# Binder swaps against a ubiquitin-like domain-containing protein

The target is a ubiquitin-like domain-containing protein.

Target sequence: MSDNENGGSPPPGGEPAAPPAAEHLNIKVTDNNNEVFFKIKRSTKLEKLMNAFCERQGKTMNSVRFLFDGQRVQPTDTPDSLEMADGDTLEVHQEQVGGSF

Starting minibinder, the first template: SWAEEKRLKRAIKRIRKFLLRRFNYPIIIVYANGAVDRADDEVEGASDDITAEEALDNLRAALLDLKKRISPEQWQEVLDEVRRQGLTIDLN

Structure prediction before any mutation:
């Protein structure tokens, strides 16, 4: 288990936080009506992606929330910090105001 | 070859521009340094680790999604543009 097999096997059991390859992810961002396809590096903060989506919707960052797998995404998160994989989707929902005006 | 890769990347970007302007359908790249390529802007100093094959795969997925949202006549416009740019892509 701990030994590498002979030849071109994938690296075993490592935590290759910095290895090359698949460092760029395709991330789809969607709300009820719109989809935007993004390409972003795993170590890049999602702030720029979130801002780009909001600008197209004519909305501010604080008027919506971004969810990954039910988890709220912060602008300082990265695909790595959320453990995202290629092809994953971020869902965008209207920020709830709690019925207050 | 390098020349072919550059030709493919240019064709893909032209199609991305077409989709944005004709259908308001954006395909956006965020580079490692935080630069944002929205297709209709020139982006200096961006990291360019994206191969033509990766860009083509991304475009294919986006086009198949767009197909679901537009009329058959509008889809033909997309196919015509892909052909005009000399791009061979399996969209069936």
């Amino acid at each position: 288990m701990s030994d590498n097999e002979n030849g071109g096997s994938p690296p075993p059991g490592g935590e290759p936080a910095a290895p090359p390859a698949a460092e760029h992810l395709n991330i789809k961002v969607t709300d009820n009506n719109n989809e935007v396809f993004f390409k972003i590096k795993r170590s890049t903060k999602l702030e720029k992606l979130m801002n780009a989506f909001c600008e197209r919707q004519g909305k501010t960052m604080n008027s919506v929330r971004f969810l990954f797998d039910g988890q709220r995404v912060q602008p300082t998160d990265t695909p790595d910090s959320l453990e995202m994989a290629d092809g994953d989707t971020l869902e965008v929902h209207q920020e709830q105001v709690g019925g207050s005006f | 070859s390098w020349a072919e890769e550059k030709r493919l990347k240019r064709a893909i970007k032209r199609i991305r521009k077409f989709l944005l302007r004709r259908f308001n359908y954006p395909i956006i790249i965020v580079y490692a340094n935080g630069a944002v390529d929205r297709a209709d802007d020139e982006v200096e100093g961006a990291s360019d680790d994206i191969t033509a094959e990766e860009a083509l795969d991304n475009l294919r997925a986006a086009l198949l999604d767009l197909k679901k949202r537009i009329s058959p006549e509008q889809w033909q416009e997309v196919l015509d543009e892909v052909r005009r740019q000399g791009l061979t892509i399996d969209l069936n």

All structures and outcomes here are computed predictions, untested by experiment.

## Step 1

Problem: Binder loop residue P26 rests against target V36 and R56. Does P26T leave predicted binding better or worse?

Solution: Far worse. The variant cannot be placed reliably on the target. Proline's rigid ring may shape the loop leading into the binder's first strand, a job threonine would do poorly.

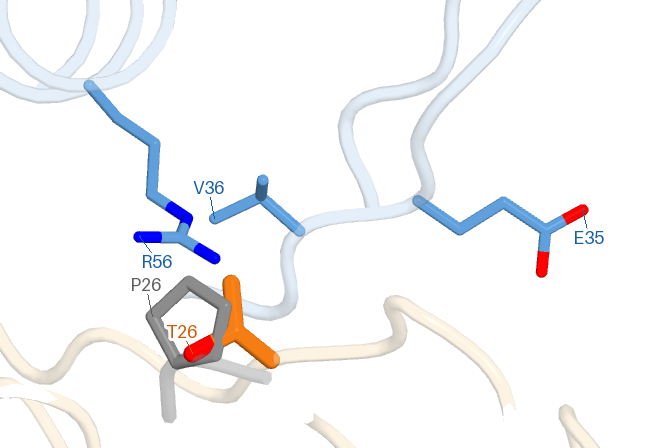
P26T, with the old side chain gray, the new one orange, and target E35, V36 and R56 blue. These views use one predicted model apiece and draw its polar contacts as dashes; the text follows the consensus of the predictions, so the two can differ.

## Step 2

Problem: P26Q+A62I replaces the same proline and the binder's A62, which meets target F37 from the second helix. True or false: the pair costs predicted binding.

Solution: True, binding is predicted to fall. No dependable pose emerges. Losing proline may again matter, though the two swaps cannot be judged separately.

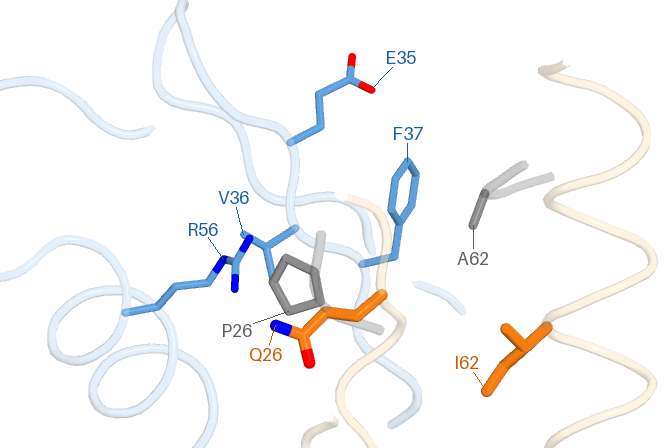
P26Q+A62I with target E35, V36, F37 and R56.

## Step 3

Problem: Binder V30, in the first strand, touches target I40 and shares a backbone hydrogen bond with K39, while binder A62 meets target F37. Does V30M+A62M tighten or loosen the modelled complex?

Solution: It loosens it greatly. The new contacts are uncertain, but either long methionine could crowd a site suited to something shorter.

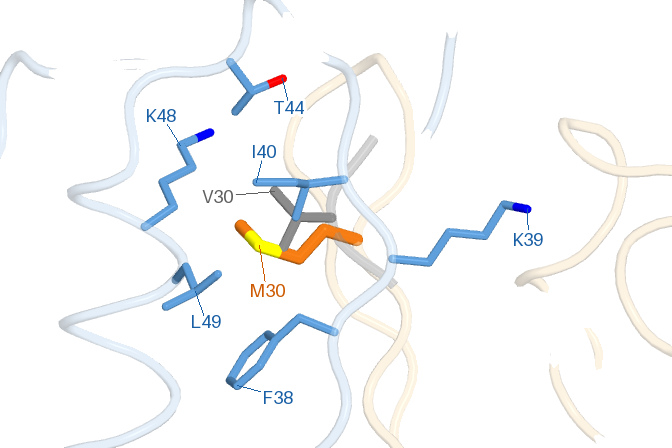
V30M with target F38, I40, K48 and L49.

## Step 4

Problem: Binder L20, in the first helix, grazes target R56, and binder A62 sits against target F37. Is predicted binding stronger or weaker with L20K+A62K?

Solution: Much weaker, with no trustworthy pose. One lysine might repel target R56, or the other might bury a charge against F37.

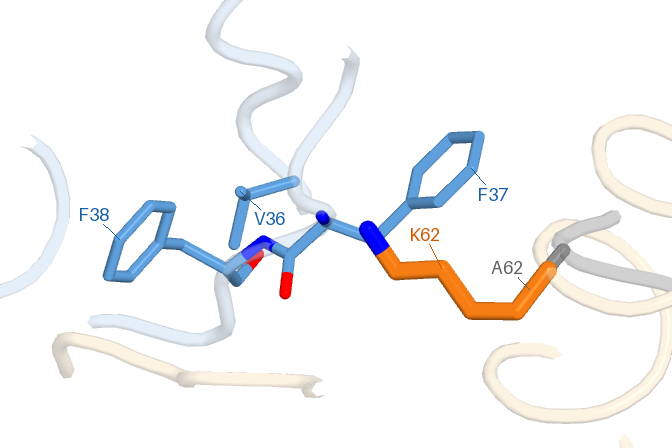
A62K, overlaid on the template's pose, with target V36, F37 and F38.

## Step 5

Problem: Binder loop residue D49 lightly brushes target H24 and K41. What verdict would you give D49A?

Solution: Unfavourable; predicted binding goes down. The variant's placement is uncertain. Such faint contacts explain little, although the aspartate's charge may attract target K41.

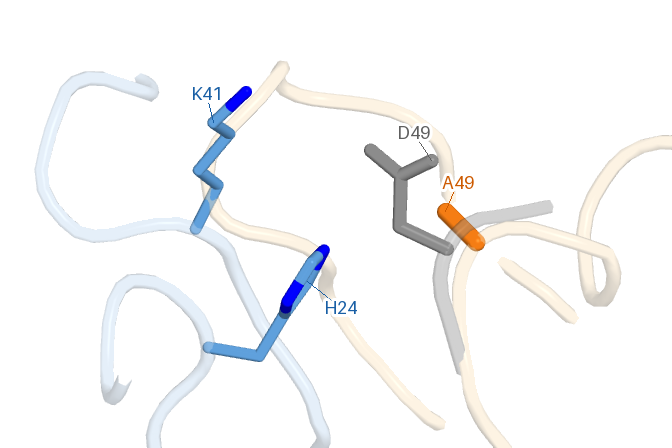
D49A, overlaid on the template's pose, with target H24 and K41.

## Step 6

Problem: Binder V30 contacts target K39 and I40, and binder N58, in the second helix, hydrogen-bonds to target N26. Is predicted binding preserved, improved or reduced after V30W+N58H?

Solution: Sharply reduced. The model settles on no clear arrangement. Tryptophan may be too bulky, histidine may spoil the hydrogen bond, or both.

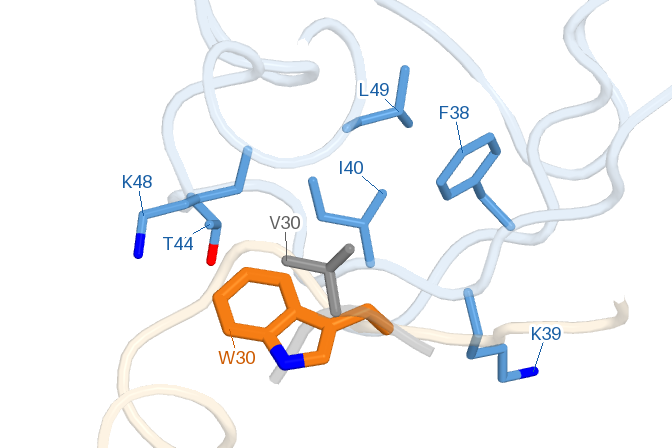
V30W, overlaid on the template's pose, with target F38, I40, K48 and L49.

## Step 7

Problem: Binder V30 pairs with the backbone of target K39 and touches I40. Does V30I alone make predicted binding better or worse?

Solution: Better, and this variant becomes the template. I30 keeps both contacts and also reaches target F38, K48 and L49. One extra carbon probably fills the space between the target's strand and helix, while retaining the branched shape that suits strands.

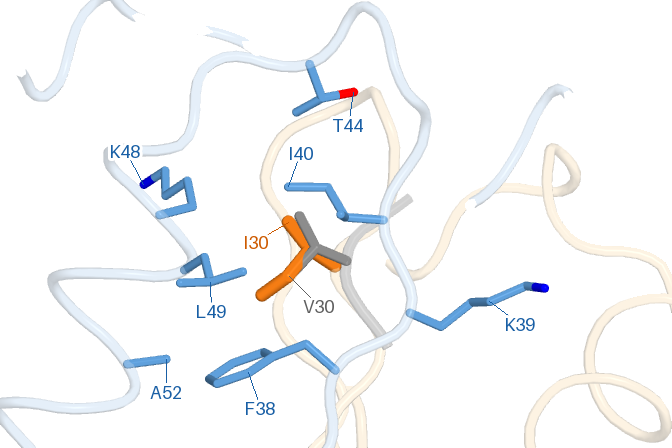
V30I with target F38, K39, I40, K48 and L49.

## Step 8

Problem: Binder loop residue N24 skims target R56. Binder I28, in the first strand, lies against target V36 and F38 and forms backbone hydrogen bonds with F37 and K39. True or false: N24Y+I28W costs predicted binding.

Solution: True, and the predicted loss is large. No reliable pose is found. Tryptophan could pry the paired strands apart, though tyrosine may contribute.

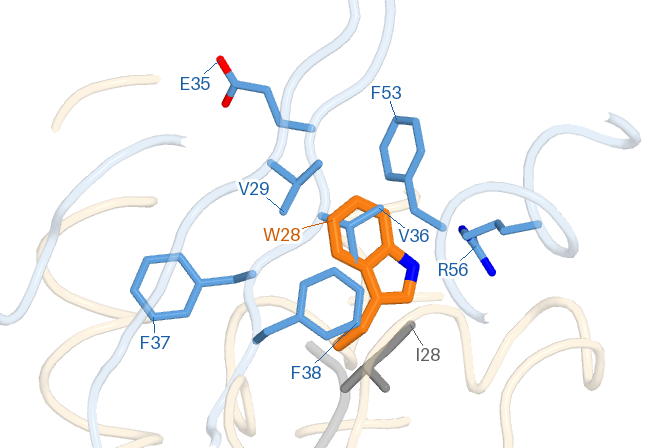
I28W, overlaid on the template's pose, with target V36, F37, F38 and R56.

## Step 9

Problem: Binder E54, in the second helix, hydrogen-bonds to target H24 but lies near the similarly charged E23. Does E54D tighten or loosen the modelled complex?

Solution: Neither; it is about unchanged, and the template stays. D54 trades those contacts for a backbone hydrogen bond with target K39, while binder V36 gains contact with target K48. Reduced repulsion may offset losing the H24 bond.

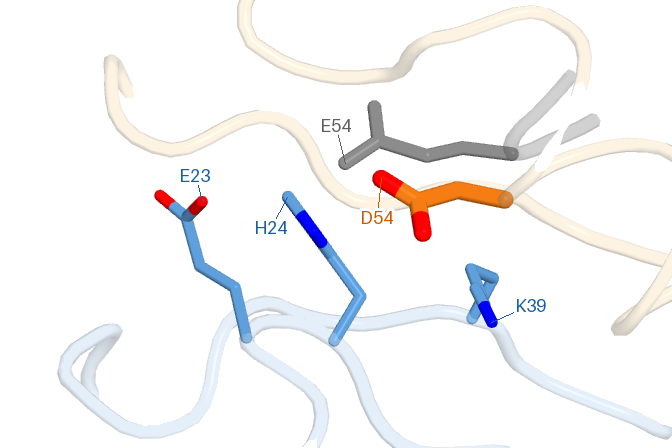
E54D with target E23, H24 and K39.

## Step 10

Problem: Binder E54 lies by target E23 and H24. Further along its helix, A61 touches target N26 and F37. Is predicted binding stronger or weaker with E54D+A61W?

Solution: Stronger, and both swaps enter the template. W61 keeps alanine's contacts and adds target D86 and G87, while D54 only grazes H24 and K39. Since E54D alone is neutral, the gain probably comes from tryptophan's broad ring covering more surface.

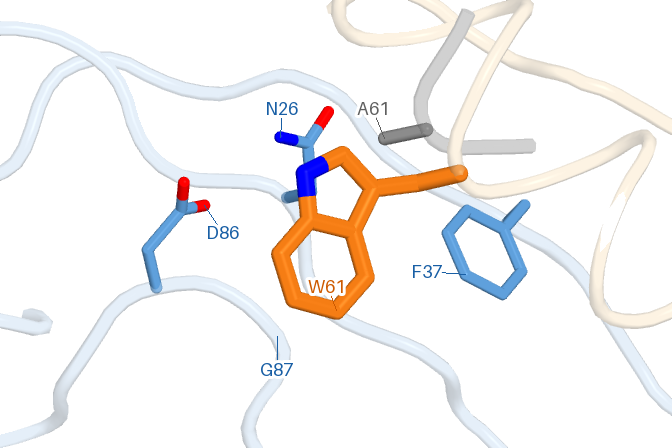
A61W with target N26, F37, D86 and G87.

## Step 11

Problem: Binder I27, in the first strand, just reaches target F37, and binder D54 brushes target H24 and K39. What is your verdict on I27Y+D54Y?

Solution: Very unfavourable; predicted binding plunges. Without a dependable pose the cause is unclear, though either ring could disrupt local packing.

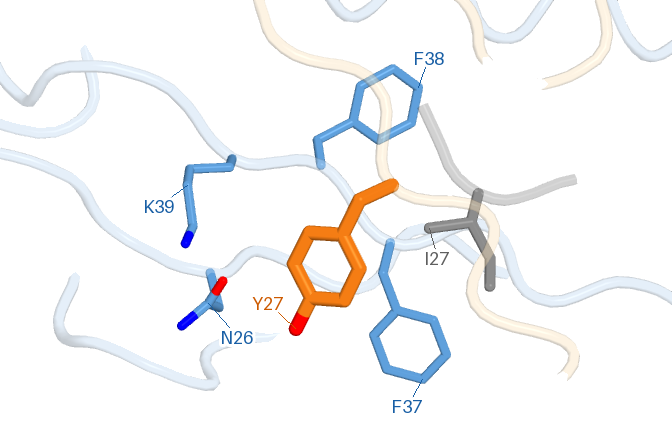
I27Y with target N26, F37, F38 and K39.

## Step 12

Problem: Binder I29, also in the first strand, makes slight contact with target K39. Is predicted binding preserved, improved or reduced after I29W?

Solution: Roughly preserved, so the template stays. W29 lies more fully against target K39, and binder Y25 gains contact with target F37. This position seems to accept bulk without rewarding it.

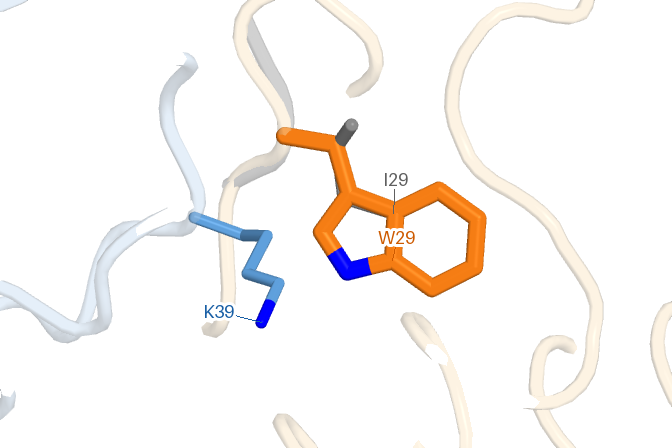
I29W with target K39.

## Step 13

Problem: Binder I27 has only marginal contact with target F37. Does I27A leave predicted binding better or worse?

Solution: Far worse, with no convincing pose. Its target contact does not explain this; isoleucine may instead support the binder's own fold.

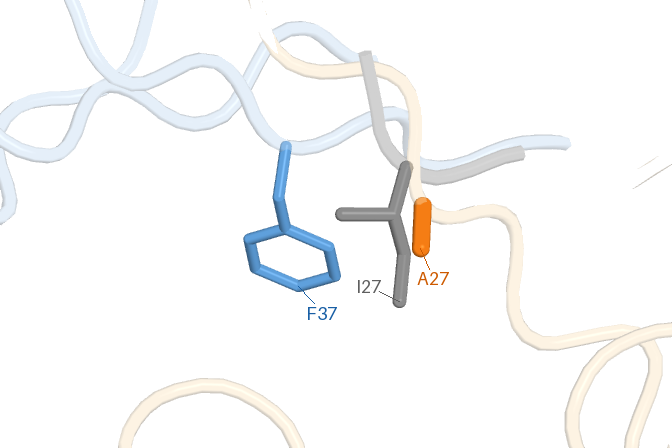
I27A with target F37.

## Step 14

Problem: Binder loop residue Y25 skims target E35 and F37. True or false: Y25I costs predicted binding.

Solution: False; predicted binding rises greatly, and this becomes the template. I25 settles against target F37. Binder N58 gains a hydrogen bond to the target's F38 backbone, and W61 gains target I27 and K28 while leaving D86. Binder R38 loses contact with target A52, and binder R69 escapes the like charge of target K28. The smaller side chain may let the whole interface seat better.

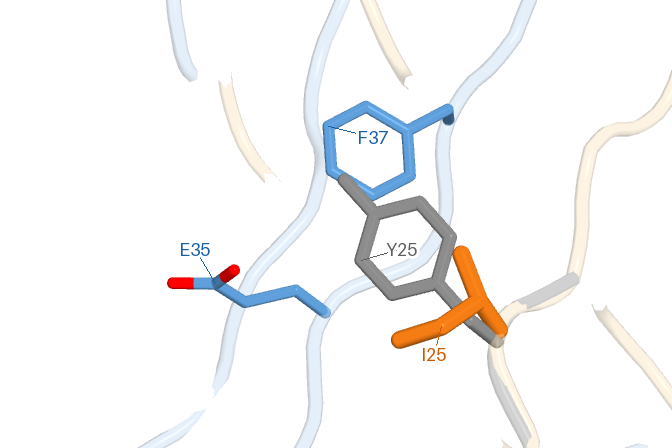
Y25I with target E35 and F37.

## Step 15

Problem: In the binder's second helix, D65 forms a salt bridge with target K28, touches F37 and lies near the like-charged E35. Binder R69 forms a salt bridge with that E35. Does D65Y+R69F tighten or loosen the modelled complex?

Solution: It loosens it severely, leaving the pose uncertain. Neither aromatic residue can form a salt bridge, which plausibly explains the loss, though their shares are unknown.

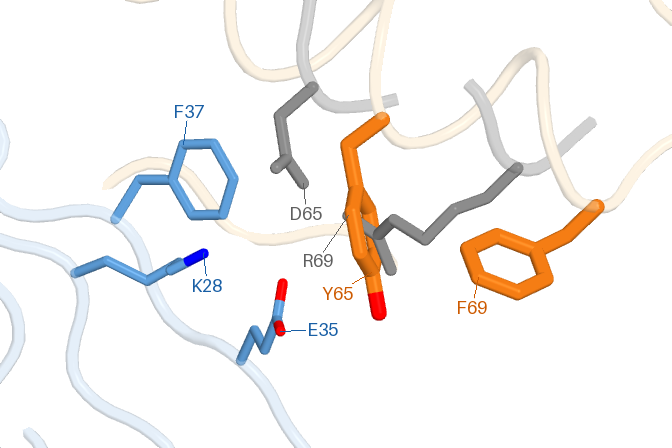
D65Y+R69F with target K28, E35 and F37.

## Step 16

Problem: Binder D49 now makes two hydrogen bonds with target H24, one involving backbone. Is predicted binding stronger or weaker with D49Y?

Solution: Much weaker. Y49 merely brushes H24. Binder I29 gains contact with target K39, but binder V36, I50 and N58 lose their links to target K48, H24 and F38, respectively. Aspartate probably anchors this loop, consistent with the loss seen for D49A.

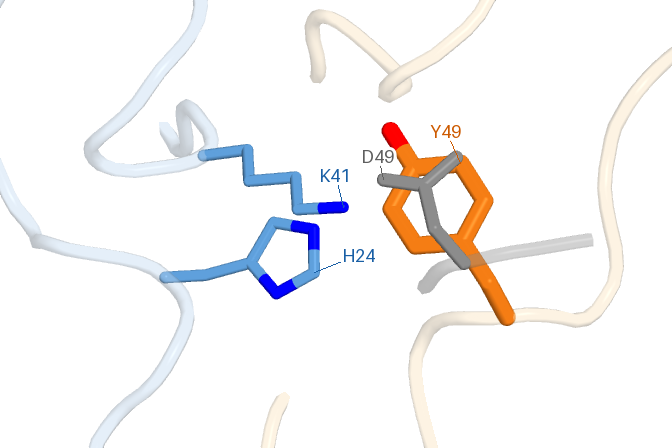
D49Y with target H24 and K41.

## Step 17

Problem: Binder I30 nestles among target F38, I40, K48 and L49 and bonds to the K39 backbone. Binder D54 also touches K39. What verdict fits I30Y+D54E?

Solution: Strongly unfavourable; predicted binding drops, and no reliable pose remains. Glutamate and aspartate at position 54 perform alike in step 9, so an oversized tyrosine is the likelier cause.

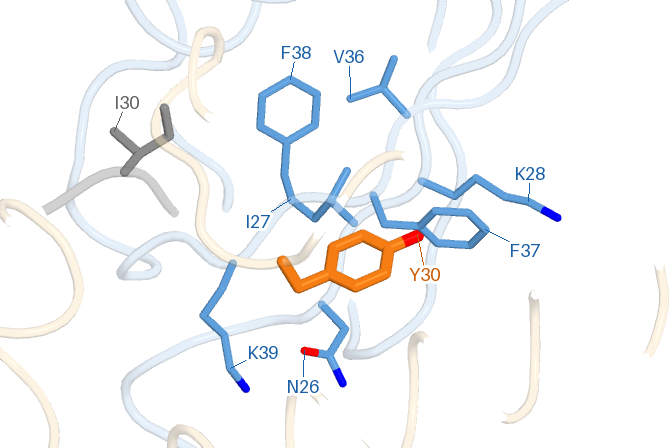
I30Y, overlaid on the template's pose, with target F37, F38 and K39.

## What the target wants

The best design carries Y25I+V30I+E54D+A61W and is predicted to bind far better than the start, with a confidently modelled interface.

Final sequence: SWAEEKRLKRAIKRIRKFLLRRFNIPIIIIYANGAVDRADDEVEGASDDITAEDALDNLRWALLDLKKRISPEQWQEVLDEVRRQGLTIDLN

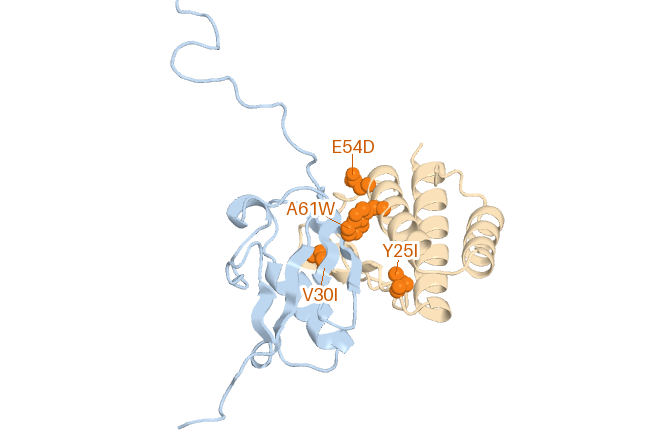
The final complex, with the target pale blue, the binder pale orange and side chains that differ from the start as orange spheres.

The predictions favour a binder that pairs its backbone with target F37 and K39 through positions 26, 28 and 30. Proline suits 26, and isoleucine suits 28 and 30. Around target F37, they favour a compact hydrophobic isoleucine at binder position 25, a broad tryptophan at 61 and probably a small alanine at 62.

Polar contacts flank this core: binder D49 bonds to target H24, binder N58 to target N26 and F38, and binder D65 and R69 form salt bridges with target K28 and E35, respectively.

Single swaps argue against replacing binder P26 or D49, or trimming I27 to alanine. Paired swaps suggest, less firmly, avoiding aromatic bulk at 28 and 30, larger side chains at 62, and removal of the charges at 65 and 69.